Interviewer: What surface does this antibody Fv cover on its target, an archaeal DUF504 domain-containing protein?

The target is: MAELKGKSVRSVINRVLWDHSMSPEDFKAVYADRFEGSCKEFSLADVERIEGSFIILKSGTLIPLHRIRKIYDAKTGETMISR

The starting design is: VH: EVKLEESGGGLVQPGRSMKLSCVASGFTFSNVGMNWVRQSPEKGLEWIAQIDTDDENYETYYSDSVKGRFTISRDDSKSSVYLQMKNLRSEDMGIYYCTWHYMGRSNWGQGTSVTVSS VL: DVVMTQTPLSLPVSLGDQASISCRSSQSYLDSSGKHNLHWYLQKPGQSPKLLIHRVSNRQSGVPDRFSGSGSGTDFTLKISRVEAEDLGVYFCSQSTHSSETFGGGTKLELK

In silico complex, binder last:
Amino acid sequence: MAELKGKSVRSVINRVLWDHSMSPEDFKAVYADRFEGSCKEFSLADVERIEGSFIILKSGTLIPLHRIRKIYDAKTGETMISR
Amino acid sequence: EVKLEESGGGLVQPGRSMKLSCVASGFTFSNVGMNWVRQSPEKGLEWIAQIDTDDENYETYYSDSVKGRFTISRDDSKSSVYLQMKNLRSEDMGIYYCTWHYMGRSNWGQGTSVTVSS
Amino acid sequence: DVVMTQTPLSLPVSLGDQASISCRSSQSYLDSSGKHNLHWYLQKPGQSPKLLIHRVSNRQSGVPDRFSGSGSGTDFTLKISRVEAEDLGVYFCSQSTHSSETFGGGTKLELK
């Protein structure tokens, strides 16, 4: 976890997805919802991939990387990204 | 469909060099770290090296058994990972796999055989 | 360095038997979430290893529920509740870090 602090949103998400010593279901991301003025949340287990400046969820939803406000370990409460 | 195709193996004399290649397709290669793992009858499965992504400055890691002799590298534009092996020894003989992990899954190629013999 | 020890080396079975394979690490390895990065692979003849179980107990997609993993600390077990012909081959445990992985010596599951 310490090795993920201070990294970009893209780097943190990709590392969680490809690192054999991590489980994406342990991590959640919070993003700003353009239309409702509030934040929404998803599990990193719901990510299919990152392509360009977008996160592609398994549902087909596209989330711009710049809208990510927080990434955290849901089991420990430890925050990797907060902005 | 995810594919990993290793190449460059063959017969080599002790003390010589050999370069292995692995070409990947069916996924976004630049998003994942890549590994080499070898398998021999005497030592079983051994992790050899890892190279991280561009986002992580292509950091490299090696097992102690190959450190200083082997170099892992990647070319994201060719979706390829390489293993440069120098000063080969008989204990380096085996089948070499390129591997990567994603979402708790593990992907392995079919391997390329390296025989070290005088 | 971490040493992974598997027992038995060979496990002869009849189809339908329960099988149990043990993996012991020389060093306990917990991540920040308190979980062990201990994995199980199956290698069938002529094939590369395939991941069955990720992080002690998480079955991969397509792996039947007759496979189960358990354990903690340095002692881990893979169980097969009813062995089928497709389960035969060599089973490896491994323990990973963020930048390495160490494999056990393997257990050959074979017909009596």

Designer: It covers a helix bearing Asn14, Arg15, Leu17 and Trp18, the following loop around His20, and a strand edge near Glu48. Binder residues carry H: or L: for heavy or light chain, while unprefixed residues are the target's, all numbered sequentially along each chain. Every structure and binding change here is a computational prediction, not an observation.

Interviewer: What happens to binding with H:glycine 33 to aspartate, H:aspartate 52 to methionine, H:tyrosine 102 to glutamate and L:asparagine 37 to glycine?

Designer: It probably deteriorates sharply, and no reliable pose emerges. Originally H:Asp52 forms a salt bridge with Arg15 and H:Tyr102 rests against Leu17, so removing one charge and placing another beside leucine may both hurt.

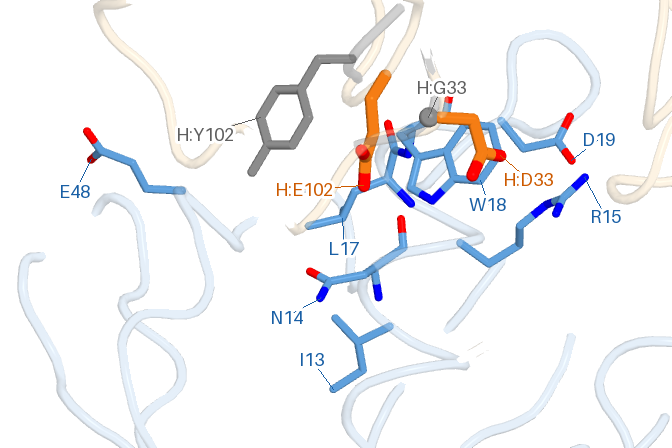
H:tyrosine 102 to glutamate and H:glycine 33 to aspartate are overlaid on the earlier pose near Leu17 and Trp18, with old side chains gray, new ones orange and target residues blue. Here and below, any dashes link polar atoms that lie close in one sampled model; a bond that most other predictions lack is treated as absent in the text.

Interviewer: What's the binding outcome of H:asparagine 31 to tryptophan, H:glutamine 50 to methionine, L:serine 32 to valine and L:histidine 54 to threonine?

Designer: A large predicted reduction, with placement uncertain. H:Asn31 hydrogen-bonds to Arg10, Asn14 and the Ile50 backbone, a network that bulky tryptophan probably cannot reproduce.

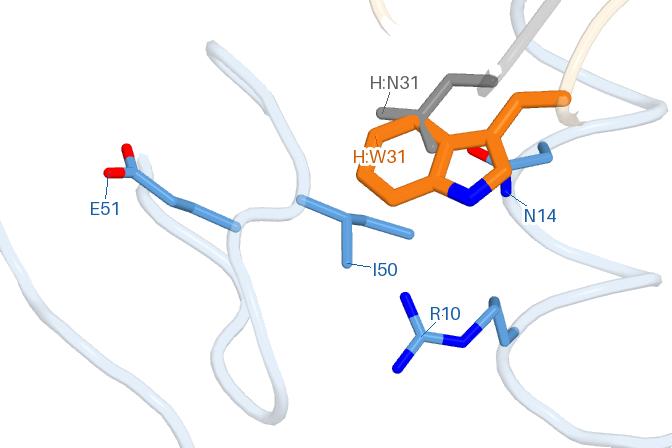
H:asparagine 31 to tryptophan appears beside Arg10, Asn14 and Ile50.

Interviewer: How would you classify H:threonine 53 to serine, H:tyrosine 102 to glycine and H:serine 106 to valine?

Designer: Strongly affinity-reducing in the prediction, without a dependable structure. The first two substitutions trim side chains touching Trp18 and Leu17, plausibly leaving that hydrophobic patch poorly covered.

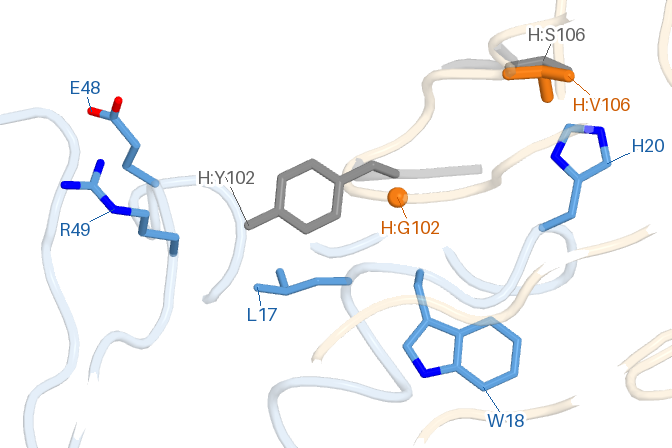
H:tyrosine 102 to glycine and H:serine 106 to valine are superimposed on the earlier pose near Leu17 and His20.

Interviewer: Could L:arginine 55 to alanine, L:asparagine 58 to histidine and L:threonine 97 to glutamate weaken the interaction?

Designer: Yes, they are predicted to weaken it greatly. Alanine cannot keep the arginine's salt bridge to Asp26 or hydrogen bond to Ser23, and L:Glu97 loses a backbone hydrogen bond to Ser21.

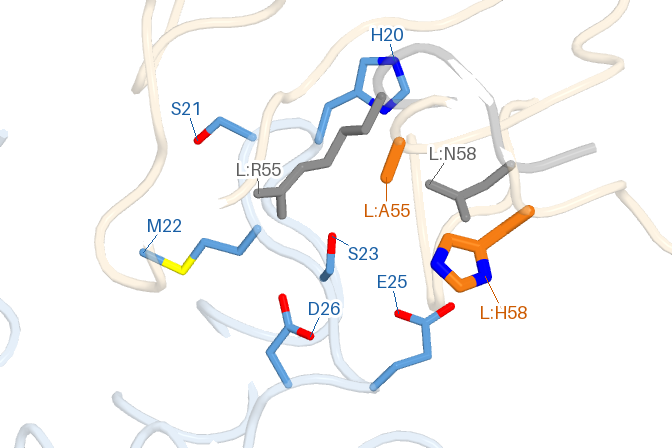
L:arginine 55 to alanine and L:asparagine 58 to histidine appear near Ser23, Glu25 and Asp26.

Interviewer: Is combining H:aspartate 52 to proline, H:tyrosine 102 to aspartate and L:serine 32 to methionine harmful or helpful?

Designer: Very harmful, apparently, with no trustworthy pose predicted. As in the first step, Arg15 loses a partner and an acid replaces the tyrosine, though neither change is isolated.

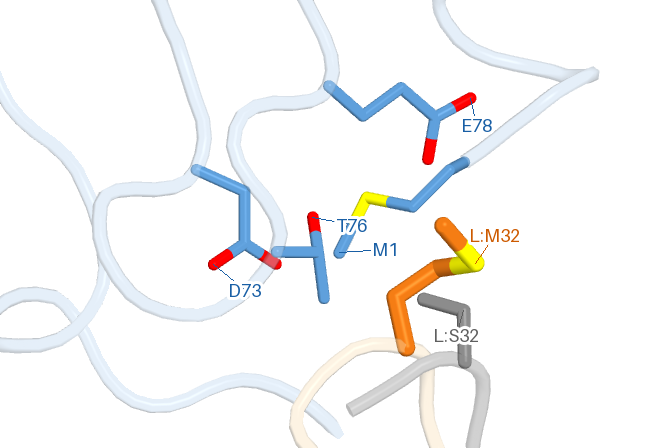
L:serine 32 to methionine is overlaid on the earlier pose near Thr76.

Interviewer: Do H:asparagine 57 to glycine, H:tyrosine 102 to arginine and L:threonine 97 to serine undermine what the starting design does well?

Designer: No, they are predicted to build on it, giving the best design so far. Arginine's long side chain preserves the Leu17 contact and the hydrogen bond to the Glu48 backbone. The gains appear elsewhere, including H:Glu56 against Trp18, so the responsible substitution is unclear.

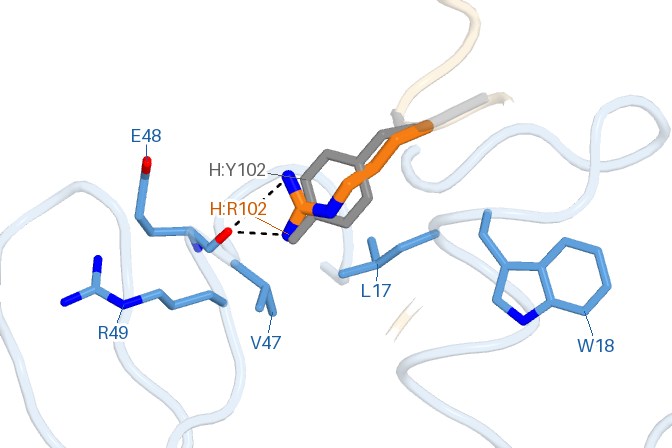
H:tyrosine 102 to arginine appears beside Leu17 and Glu48.

Interviewer: From there, what happens with H:glutamate 56 to phenylalanine, H:arginine 102 to tyrosine and H:methionine 103 to glutamine?

Designer: Predicted binding improves, and all three carry forward. H:Phe56 trades the Arg15 salt bridge for packing against Ala2, Leu4, Lys7, Ser11 and Arg15. The H:Gln103 amide hydrogen-bonds to the backbones of Leu44, Ala45 and Val47, which methionine does not. The restored tyrosine engages Asn14, Leu17, Trp18 and Arg49.

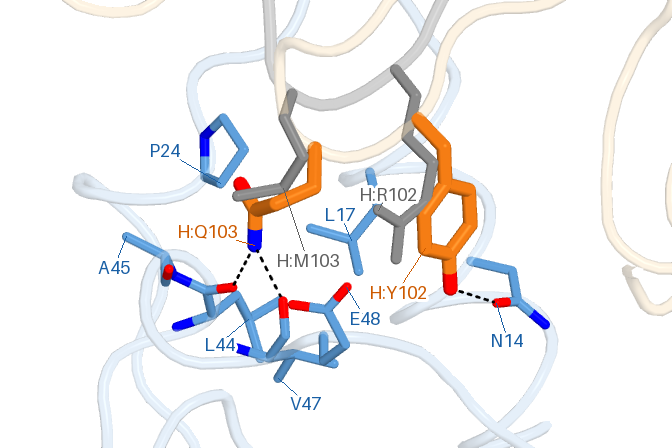
H:methionine 103 to glutamine and H:arginine 102 to tyrosine appear among Asn14, Leu17, Leu44, Ala45 and Val47.

Interviewer: What's the outcome of H:valine 32 to leucine, H:aspartate 55 to asparagine and H:phenylalanine 56 to glutamate?

Designer: A large reduction in expected binding, with no settled pose. Giving up the phenylalanine's packing may contribute, as may disturbing H:Asp55 at Ser11 or crowding Trp18 with leucine.

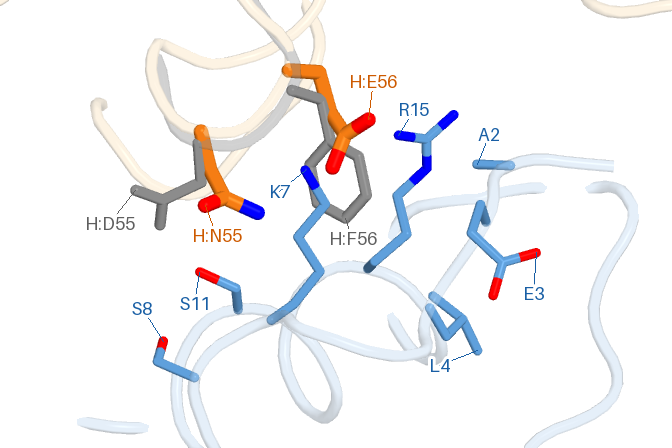
H:phenylalanine 56 to glutamate and H:aspartate 55 to asparagine are laid over the earlier pose near Leu4, Lys7 and Ser11.

Interviewer: How would you classify H:threonine 53 to tryptophan, H:tyrosine 102 to phenylalanine and L:serine 96 to aspartate?

Designer: Strongly affinity-reducing, as modelled. Phenylalanine lacks the hydroxyl that bonds to Asn14, and H:Asn31 also loses that partner. The new tryptophan presses against Asn14, perhaps displacing those polar contacts.

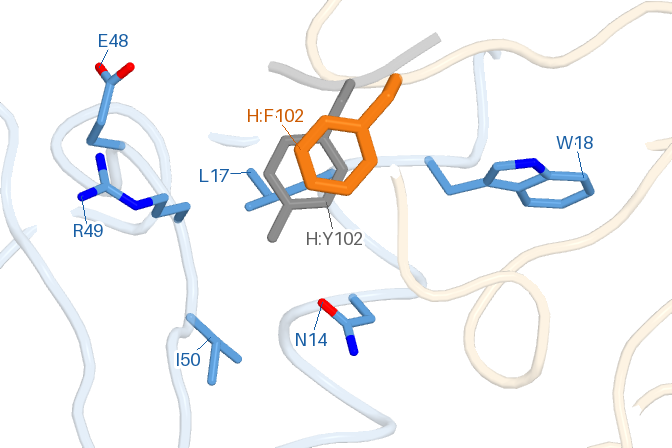
H:tyrosine 102 to phenylalanine appears beside Asn14, Leu17 and Trp18.

Interviewer: Could H:glutamine 103 to phenylalanine, L:lysine 35 to asparagine and L:arginine 55 to leucine weaken the interaction?

Designer: Yes, the prediction is weaker binding. Phenylalanine still touches Pro24 and Ala45 but cannot make glutamine's side-chain hydrogen bonds. The light chain also surrenders a salt bridge to Glu25 and hydrogen bonds around Ser23.

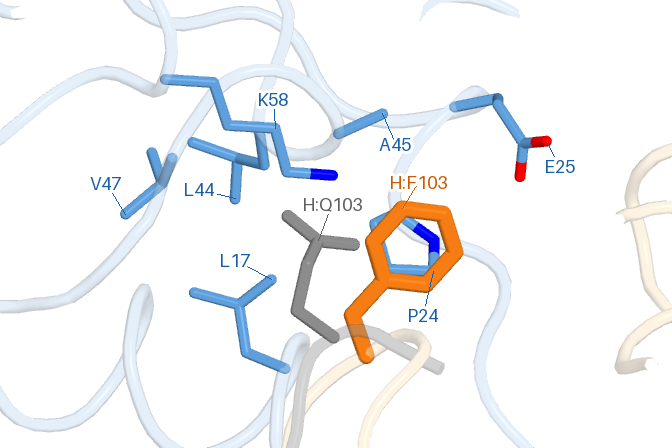
H:glutamine 103 to phenylalanine appears among Leu17, Pro24 and Ala45.

Interviewer: Are H:asparagine 31 to glutamine, H:phenylalanine 56 to leucine and L:glycine 34 to threonine harmful or helpful?

Designer: Very harmful, by prediction. The binder shifts: H:Gln31 leaves Asn14, and H:Leu56 lands on another patch, around Ala32 and Cys39. Even chemically similar replacements may fit the original site poorly.

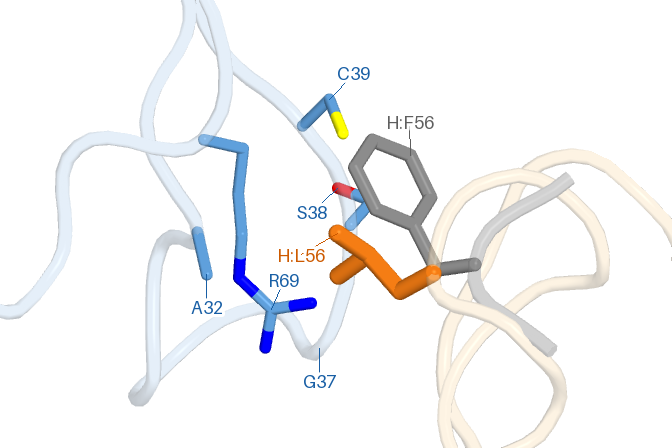
H:phenylalanine 56 to leucine appears near Ala32, Ser38 and Cys39, with the old binder laid onto the new pose.

Interviewer: Do H:aspartate 52 to serine, H:histidine 101 to tryptophan, H:glycine 104 to methionine and L:aspartate 31 to threonine undermine the best design so far?

Designer: No, they are predicted to improve on it, and all are kept. H:Trp101 contacts Trp18 as well as His20, H:Met104 reaches Pro24, and L:Thr31 hydrogen-bonds to Ser23. Together these seem to outweigh losing a salt bridge to Arg15 and histidine's hydrogen bond to His20.

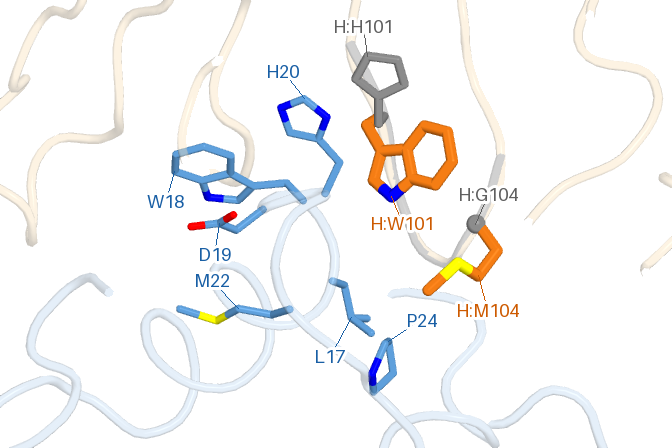
H:histidine 101 to tryptophan and H:glycine 104 to methionine appear with Trp18, His20 and Pro24.

Interviewer: What happens when that design carries H:phenylalanine 56 to aspartate, H:glutamine 103 to asparagine and L:threonine 31 to serine?

Designer: Predicted binding deteriorates sharply. Aspartate gains salt bridges to Lys7 and Arg15, but the ring's packing disappears and neighboring H:Asp55 loses its hydrogen bonds. The shorter asparagine bonds to the Val47 and Glu48 backbones, missing Leu44 and Ala45.

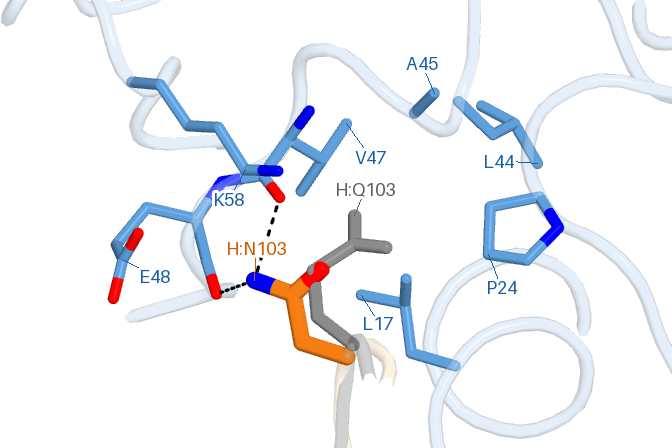
H:glutamine 103 to asparagine appears near Leu44, Ala45, Val47 and Glu48.

Interviewer: What's the outcome of H:tryptophan 101 to tyrosine, L:threonine 31 to serine and L:serine 97 to threonine?

Designer: No meaningful predicted shift, so these are not adopted. Tyrosine covers Trp18 and His20 as tryptophan does, and the lost hydrogen bond from L:Thr31 to Ser23 seems dispensable.

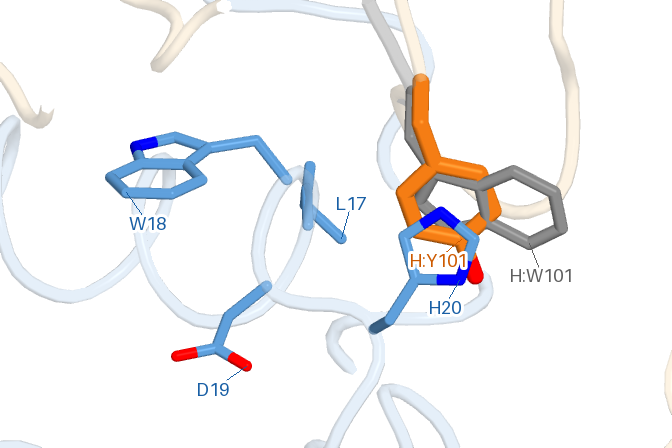
H:tryptophan 101 to tyrosine appears beside Trp18 and His20.

Interviewer: How would you classify H:aspartate 55 to glycine, H:phenylalanine 56 to arginine, L:threonine 31 to isoleucine and L:serine 100 to threonine?

Designer: Affinity-reducing, as computed. Glycine drops the hydrogen bonds to Lys7, Ser8 and Ser11. H:Arg56 retains some packing but brings positive charge close to Arg15, which probably repels it.

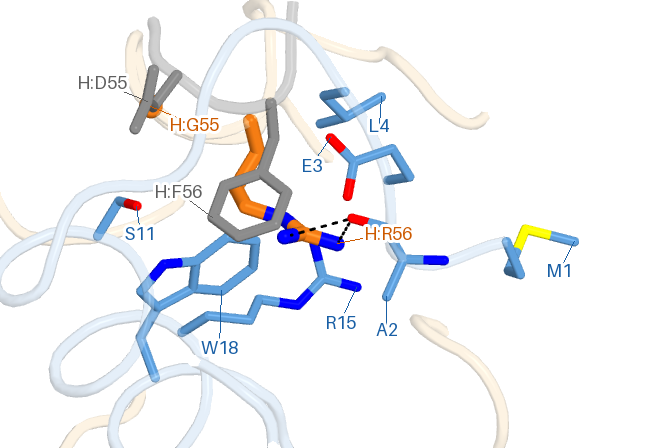
H:phenylalanine 56 to arginine and H:aspartate 55 to glycine appear near Leu4, Ser11 and Arg15.

Interviewer: Could H:aspartate 55 to glutamine, H:glutamine 103 to arginine and L:serine 32 to glycine weaken the interaction?

Designer: Yes, this step is expected to weaken it greatly. H:Arg103 gains a salt bridge to Glu48, but abandons Leu44 and Ala45 and approaches positively charged Lys58. H:Gln55 touches Ser11 without aspartate's hydrogen bonds.

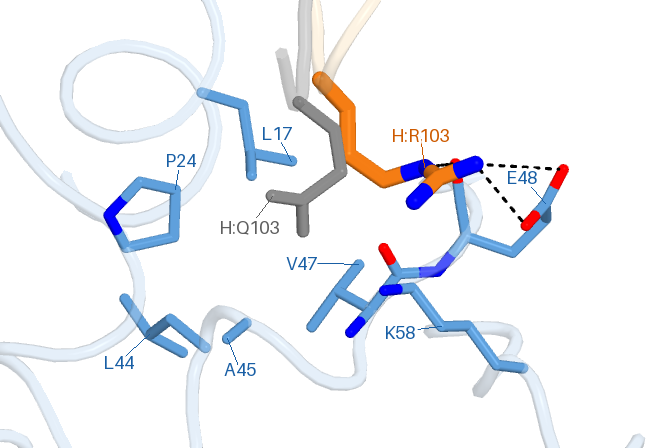
H:glutamine 103 to arginine appears with Ala45, Glu48 and Lys58.

Interviewer: Are H:phenylalanine 56 to aspartate, H:glutamine 103 to methionine, L:leucine 30 to valine and L:serine 97 to threonine harmful or helpful?

Designer: Very harmful, the prediction suggests. Aspartate pairs with Lys7 and Arg15 but leaves Ala2 and Leu4, while methionine packs without the amide's hydrogen bonds. The two light-chain positions make little or no target contact.

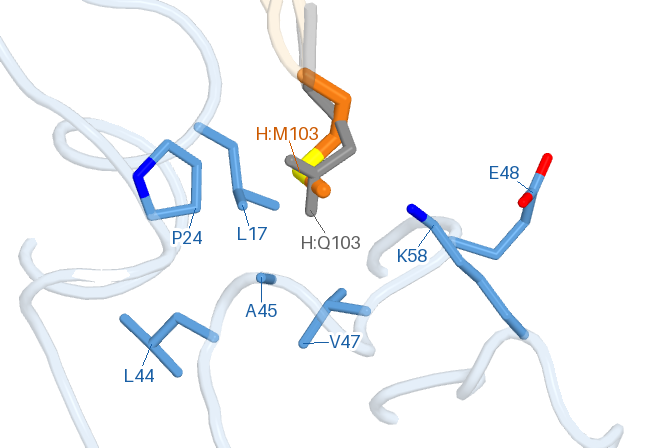
H:glutamine 103 to methionine appears among Leu17, Pro24 and Ala45.

Interviewer: Which design is best overall?

Designer: The one from step twelve, which builds on steps six and seven. It is predicted to bind far better than the start, with a confidently modelled interface.

Its sequence is: VH: EVKLEESGGGLVQPGRSMKLSCVASGFTFSNVGMNWVRQSPEKGLEWIAQISTDDFGYETYYSDSVKGRFTISRDDSKSSVYLQMKNLRSEDMGIYYCTWWYQMRSNWGQGTSVTVSS VL: DVVMTQTPLSLPVSLGDQASISCRSSQSYLTSSGKHNLHWYLQKPGQSPKLLIHRVSNRQSGVPDRFSGSGSGTDFTLKISRVEAEDLGVYFCSQSSHSSETFGGGTKLELK

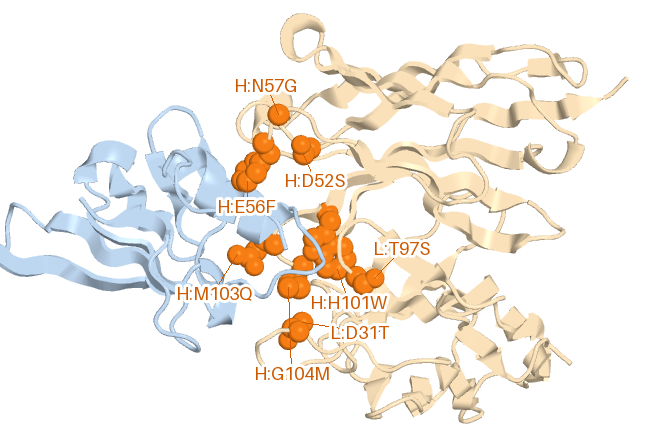
The final complex shows the target in pale blue and the binder in pale orange, with side chains that differ from the start as orange spheres.

Interviewer: What does this target want from a binder?

Designer: Because the substitutions come in groups, individual roles are inferred. The predictions favor broad nonpolar packing: H:Phe56 against the Ala2 and Leu4 patch, H:Trp101 or a tyrosine across Trp18 and His20, and possibly H:Met104 on Pro24.

They also favor polar groups with the right reach: H:Gln103 for the backbone from Leu44 to Val47, H:Asn31 and H:Tyr102 for Asn14, and H:Asp55 for Ser8 and Ser11. L:Lys35 and L:Arg55 supply positive charge beside Glu25.

They disfavor acids or glycine in place of H:Tyr102, although arginine appears tolerated, and they disfavor enlarging H:Asn31 or removing the charge of L:Arg55. Designs with a charged replacement for H:Phe56 or H:Gln103 are predicted to fare worse even when a new salt bridge forms.